Scientist: The target is the ribonuclease VapC from Pseudomonadota: MIAADASSLSSFLAGEEGDDVEKLADALAQDLLRLPPVVVTEILTDPRIGKLAADRIGAIQLLDIEAGYWRRAGETRATLRRRGLKANVADALIAQSCIDHGVALITRDHDFRHFAKHCGLKLA

The starting design is a 76-residue minibinder: DELDEREERYDFVLFVYDVLNPDGFSEEPAEAALRLIRRKIREAKSEAARSFYRRQLALFLRVKERVLRRAAAAQQ

How does it sit?

Colleague: Every structure and binding effect here is a computational prediction, not a measurement. The binder's first helix lays Y10, V13, L14 and Y17 across a hydrophobic patch that includes the target's F12, L13, I49 and I57, while binder D18 forms a salt bridge with target R56. Its third helix brings L59 and V63 against target A25, and R62 and R66 to the acidic surface around target E22 and D26.

Scientist: What does E7R/F15E do in the first trial?

Colleague: It is predicted to leave the complex about as stable as before. Binder E7 rests on target G50, whereas arginine also reaches R48 and hydrogen-bonds to the backbone of P47. At binder position 15, glutamate keeps phenylalanine's contact with target R56 but loses L52. A gain may offset a loss, and the start remains the parent.

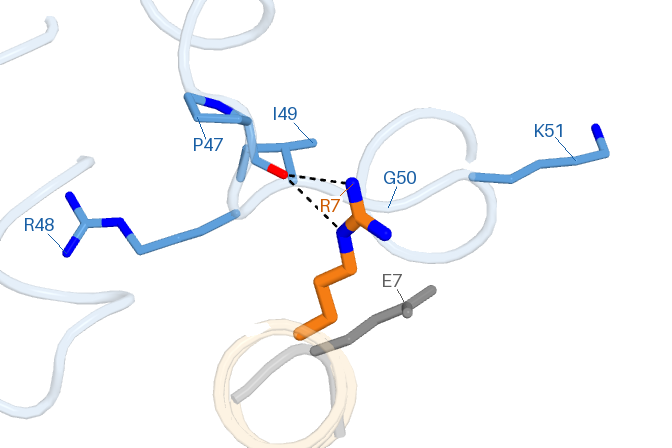
E7R beside target P47 to K51, with the old side chain gray, the new one orange and target residues blue. Each close-up shows one of several predicted models, with close polar atoms joined by dashes; the text counts only contacts that most of the models share.

Scientist: And L59Y/V67A, on the third helix?

Colleague: That pair is predicted to destabilize the complex severely, leaving no reliable bound arrangement. Binder L59 lies against target E22 and A25, while V67 only grazes A29. Tyrosine may be too bulky for the leucine's place, though the alanine could also contribute.

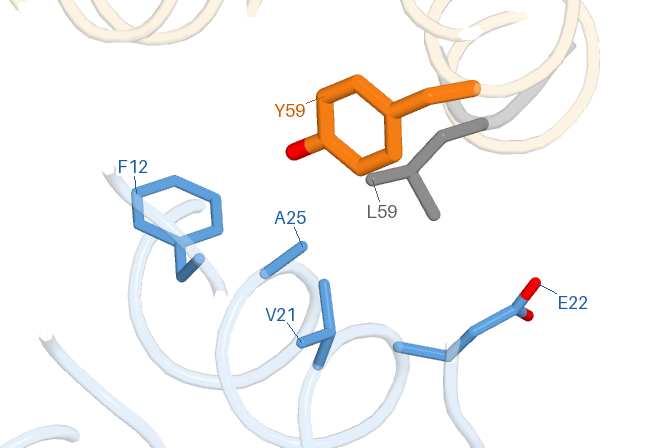
L59Y with target F12, V21, E22 and A25.

Scientist: How about F52W/R66M?

Colleague: A large destabilization is predicted, again without a trustworthy placement. In the parent, binder F52 covers target A14 and G15, and R66 pairs with E22 and D26. Tryptophan needs more room and methionine cannot form salt bridges, so either could be responsible.

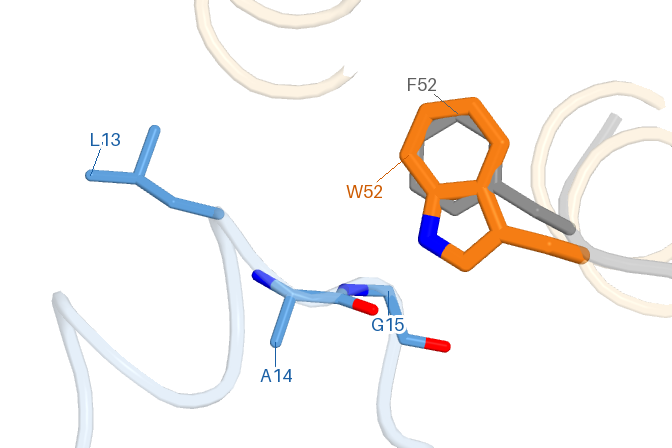
F52W near target L13, A14 and G15.

Scientist: What happens with E7D/D11Y?

Colleague: Predicted stability hardly moves. The shorter aspartate at binder position 7 adds hydrogen bonds to the target backbone from G50 to A53. Tyrosine at 11 gives up the bond to A53, keeps L52 and reaches R56. One backbone anchor may be replacing another. The parent stays.

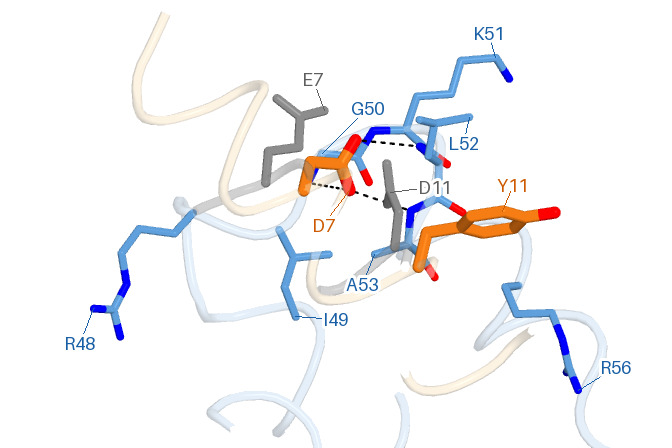
E7D/D11Y alongside target R48 to A53 and R56.

Scientist: And E7K/L20I?

Colleague: This is predicted neither to stabilize nor to destabilize the complex appreciably. Binder K7 adds target R48 to the old G50 contact, and I20 meets target A29 just as leucine does. Position 7 seems to accept either charge, and the parent is unchanged.

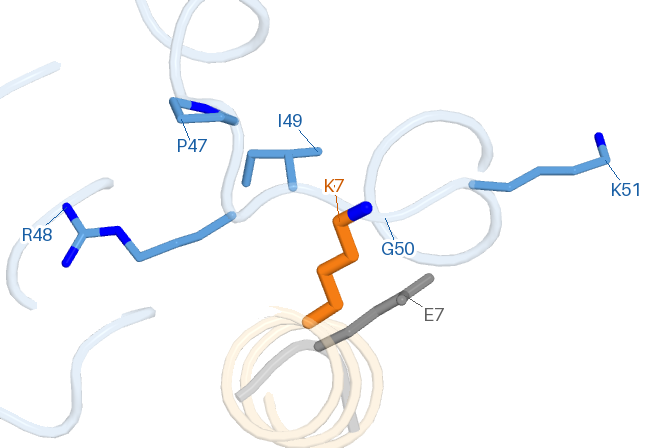
E7K next to target P47 to K51.

Scientist: What about R6E/Y10R?

Colleague: It is predicted to stabilize the complex and becomes the parent. Binder R6 puts a positive charge near target R48; glutamate removes that likely repulsion while only brushing R48. At binder position 10, arginine's long stem preserves tyrosine's packing on target L13 and I49, and it adds a hydrogen bond to the R48 backbone. Both changes could help, but the trial cannot separate them.

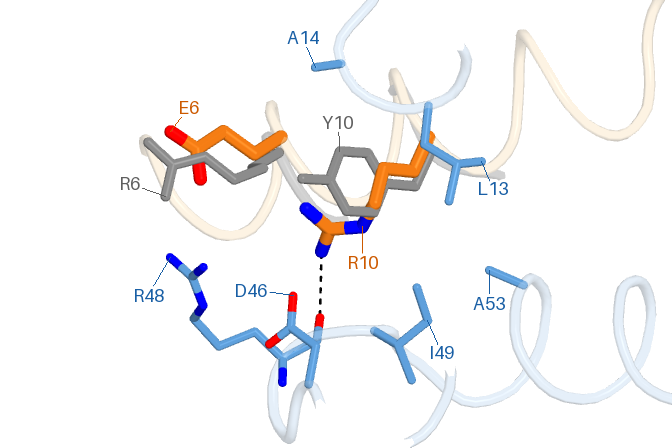
R6E/Y10R among target L13, A14, D46, R48, I49 and A53.

Scientist: From that parent, what does E6D/R10L do?

Colleague: The complex is predicted to be much less stable. Binder D6 stays acidic and still skims target R48. Binder L10 retains target L13 and I49, but its side chain cannot bond to the R48 backbone. Losing that polar tip may matter, as may shortening the acid.

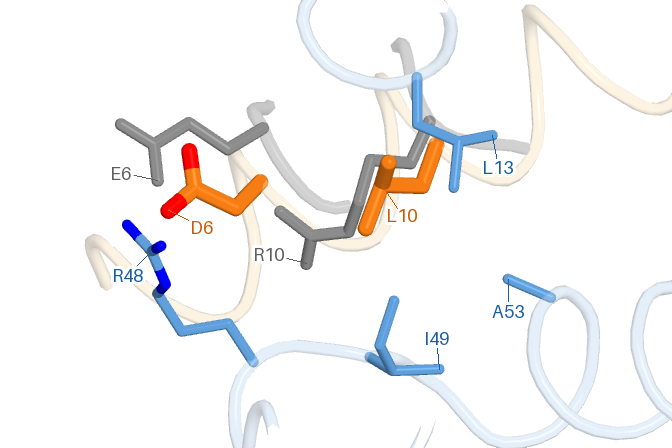
E6D/R10L with target L13, R48, I49 and A53.

Scientist: And R10Q/R70K?

Colleague: The prediction is essentially neutral, so the parent stands. Binder Q10 gives up target L13 but keeps the R48 backbone bond and adds G50. Binder K70 hydrogen-bonds to target Q30, which arginine simply rests against. Position 10 apparently can manage with an uncharged polar group.

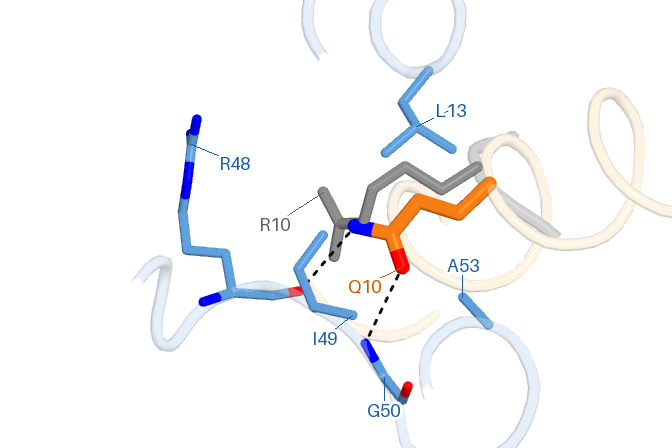
R10Q with target L13, R48, I49, G50 and A53.

Scientist: How does L59R/V63L fare?

Colleague: It is predicted to destabilize the complex greatly, and no dependable binding geometry emerges. Both original binder residues sit on target A25. Arginine might seem suited to nearby target E22, but longer side chains over that small alanine may hold the helices apart. Tyrosine at 59 could pose the same problem.

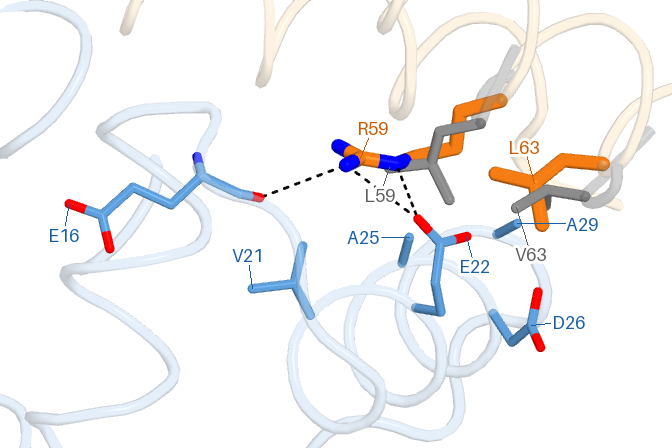
L59R/V63L facing target E16, V21, E22, A25, D26 and A29.

Scientist: What about E7P/V13T?

Colleague: Together they are predicted to destabilize the complex. Binder P7 has only a faint hold where glutamate packs on target G50, and R10 loses its bond to the target's R48 backbone. Binder T13 still meets target F12 and L13, but brings a hydroxyl to a greasy surface. That mismatch, or proline disturbing the helix, could explain it.

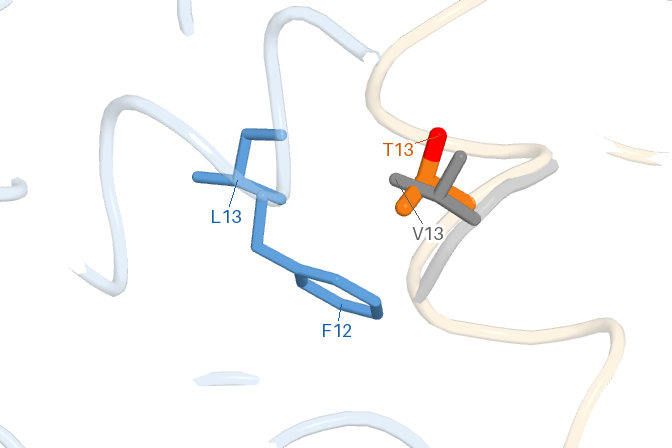
V13T against target F12 and L13.

Scientist: And E6A/V63L?

Colleague: Predicted stability falls sharply. Binder A6 has neither glutamate's charge nor its light touch on target R48. Binder L63 extends from target A25 to D26, while on the first helix V13, L14 and F15 each lose some packing. The larger leucine may shift the whole binder, although its effect is not isolated.

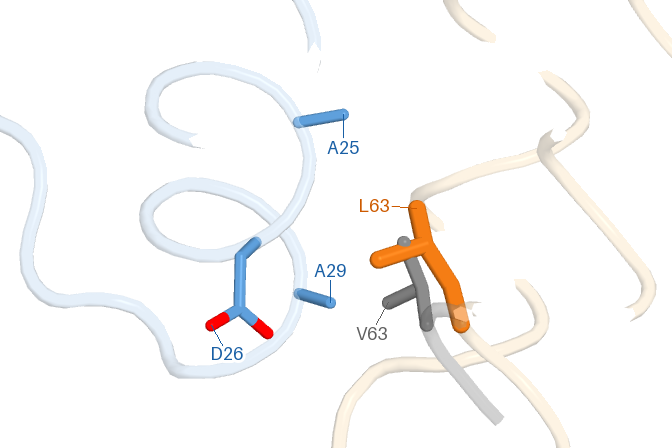
V63L over target A25, D26 and A29.

Scientist: What comes of E7R/D23K?

Colleague: This pair is predicted to stabilize the complex and is carried forward as the new parent. Binder R7 again adds the target's P47 backbone and R48 to the G50 contact. Binder E6 now packs on R48, as does R10, which loses its backbone bond and sits near that like charge. Binder position 23 has no lasting target contact before or after, though lysine could act through overall charge. Since E7R is neutral alongside F15E in the starting design, it cannot take sole credit.

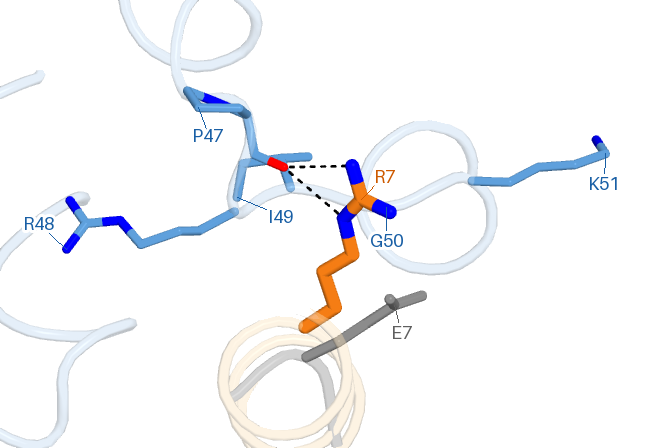
E7R by target P47 to K51.

Scientist: And E6R/P22A on that parent?

Colleague: Strong destabilization of the complex is predicted. Binder position 6 loses target R48, position 22 loses target Q30, and R7 lets go of the P47 backbone. Arginines at 6, 7 and 10 may concentrate too much positive charge near R48, and replacing proline may loosen the binder's loop.

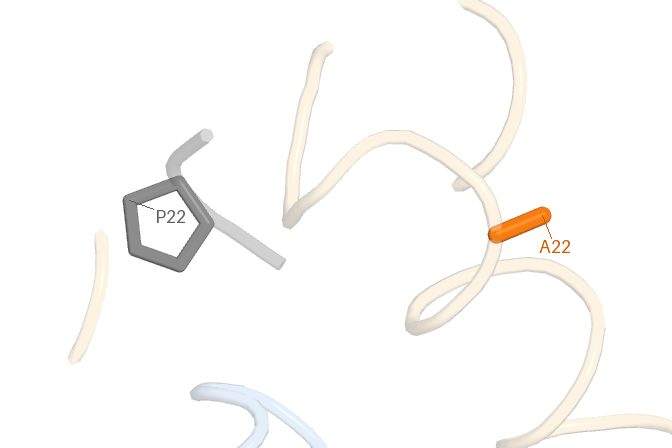
P22A, with the old binder laid onto the new pose and no target residue close enough to draw.

Scientist: What does V13L/R62Y do?

Colleague: It is predicted to destabilize the complex substantially. The binder's new leucine touches target F12 and L13 as valine does, but binder E6 and R7 lose their packing on target R48, perhaps because the extra bulk displaces the helix. Binder Y62 merely leans on target E22, where arginine forms a salt bridge.

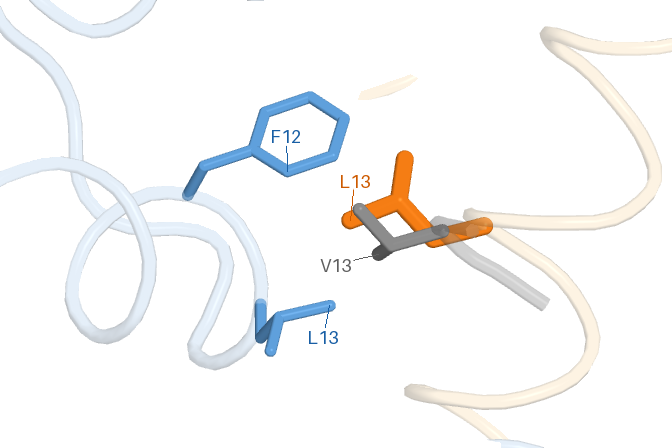
Binder V13L beside target F12 and L13.

Scientist: How about V13T/L14M?

Colleague: The complex is predicted to lose stability. Binder T13 keeps valine's contacts and adds a hydrogen bond to the target's L13 backbone. However, binder M14 misses target I57, which leucine reaches, and F15 comes away from target L52 and R56. The new bond may not repay the poorer hydrophobic fit.

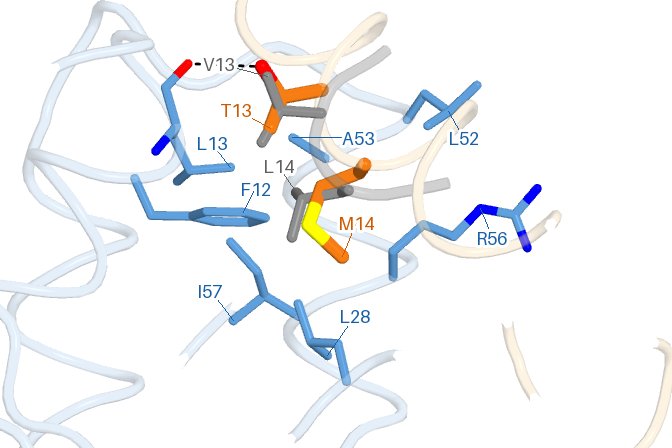
V13T/L14M amid target F12, L13, L28, L52, A53, R56 and I57.

Scientist: And Y17F/D18E?

Colleague: These conservative mutations are predicted to destabilize the complex. Without its hydroxyl, the binder's ring at 17 stays on target F12 and A25 but trades A29 for L28. Binder E18 preserves the salt bridge to target R56. Such modest contact changes do not clearly explain the result.

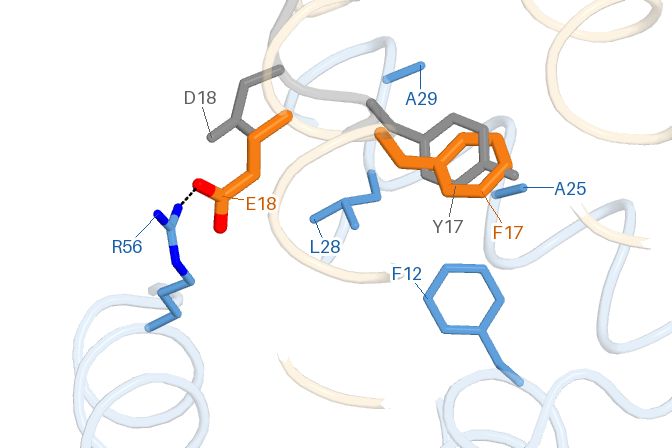
Y17F/D18E with target F12, A25, L28, A29 and R56.

Scientist: What about D18E/P22I?

Colleague: Destabilization is the prediction here too. Binder E18 again pairs with target R56, while I22 loses proline's contact with target Q30. Both trials with D18E fare worse, hinting that the shorter aspartate fits better, but neither tests it alone.

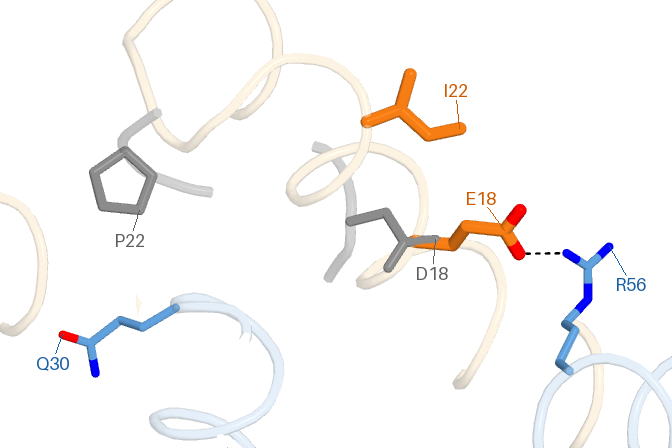
D18E/P22I with target Q30 and R56.

Scientist: Which design comes out best overall?

Colleague: The one carrying R6E/E7R/Y10R/D23K. It is predicted to form a far more stable complex than the start, with a confidently modelled interface: DELDEERERRDFVLFVYDVLNPKGFSEEPAEAALRLIRRKIREAKSEAARSFYRRQLALFLRVKERVLRRAAAAQQ

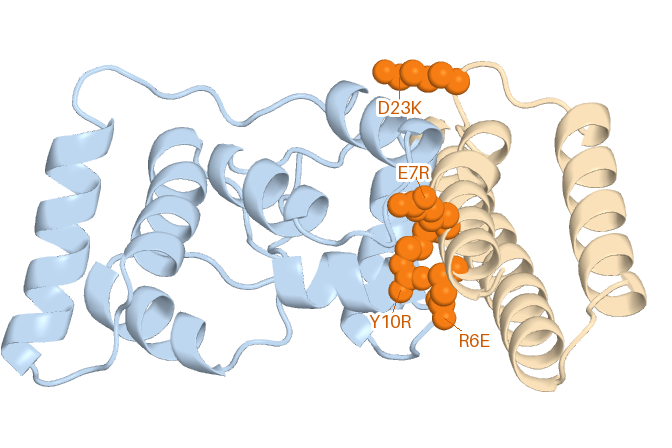
The final complex, with the target pale blue, the binder pale orange and side chains that differ from the start as orange spheres.

Scientist: So what does this target want from a binder?

Colleague: With the caution that every trial pairs mutations, the predictions favor a close-fitting hydrophobic center. Binder V13, L14 and Y17 cover the target's F12, L13 and I57 patch, F52 lies over target A14 and G15, and L59 and V63 sit on target A25. Around these, they favor complementary charges: binder D18 for target R56, and R62 and R66 for target E22 and D26. Binder P22 supplies a loop contact with target Q30.

Near the target's R48 loop, they favor glutamate at binder position 6 and a long, polar-tipped residue at 10, either arginine or glutamine. Position 7 is more permissive, though the best design has arginine there and lysine at 23. The changes to avoid, on these predictions, are extra bulk at binder 13, 52, 59 or 63, threonine at 13, proline in the first helix, a positive charge at 6, and loss of the arginines facing the target's acidic patch.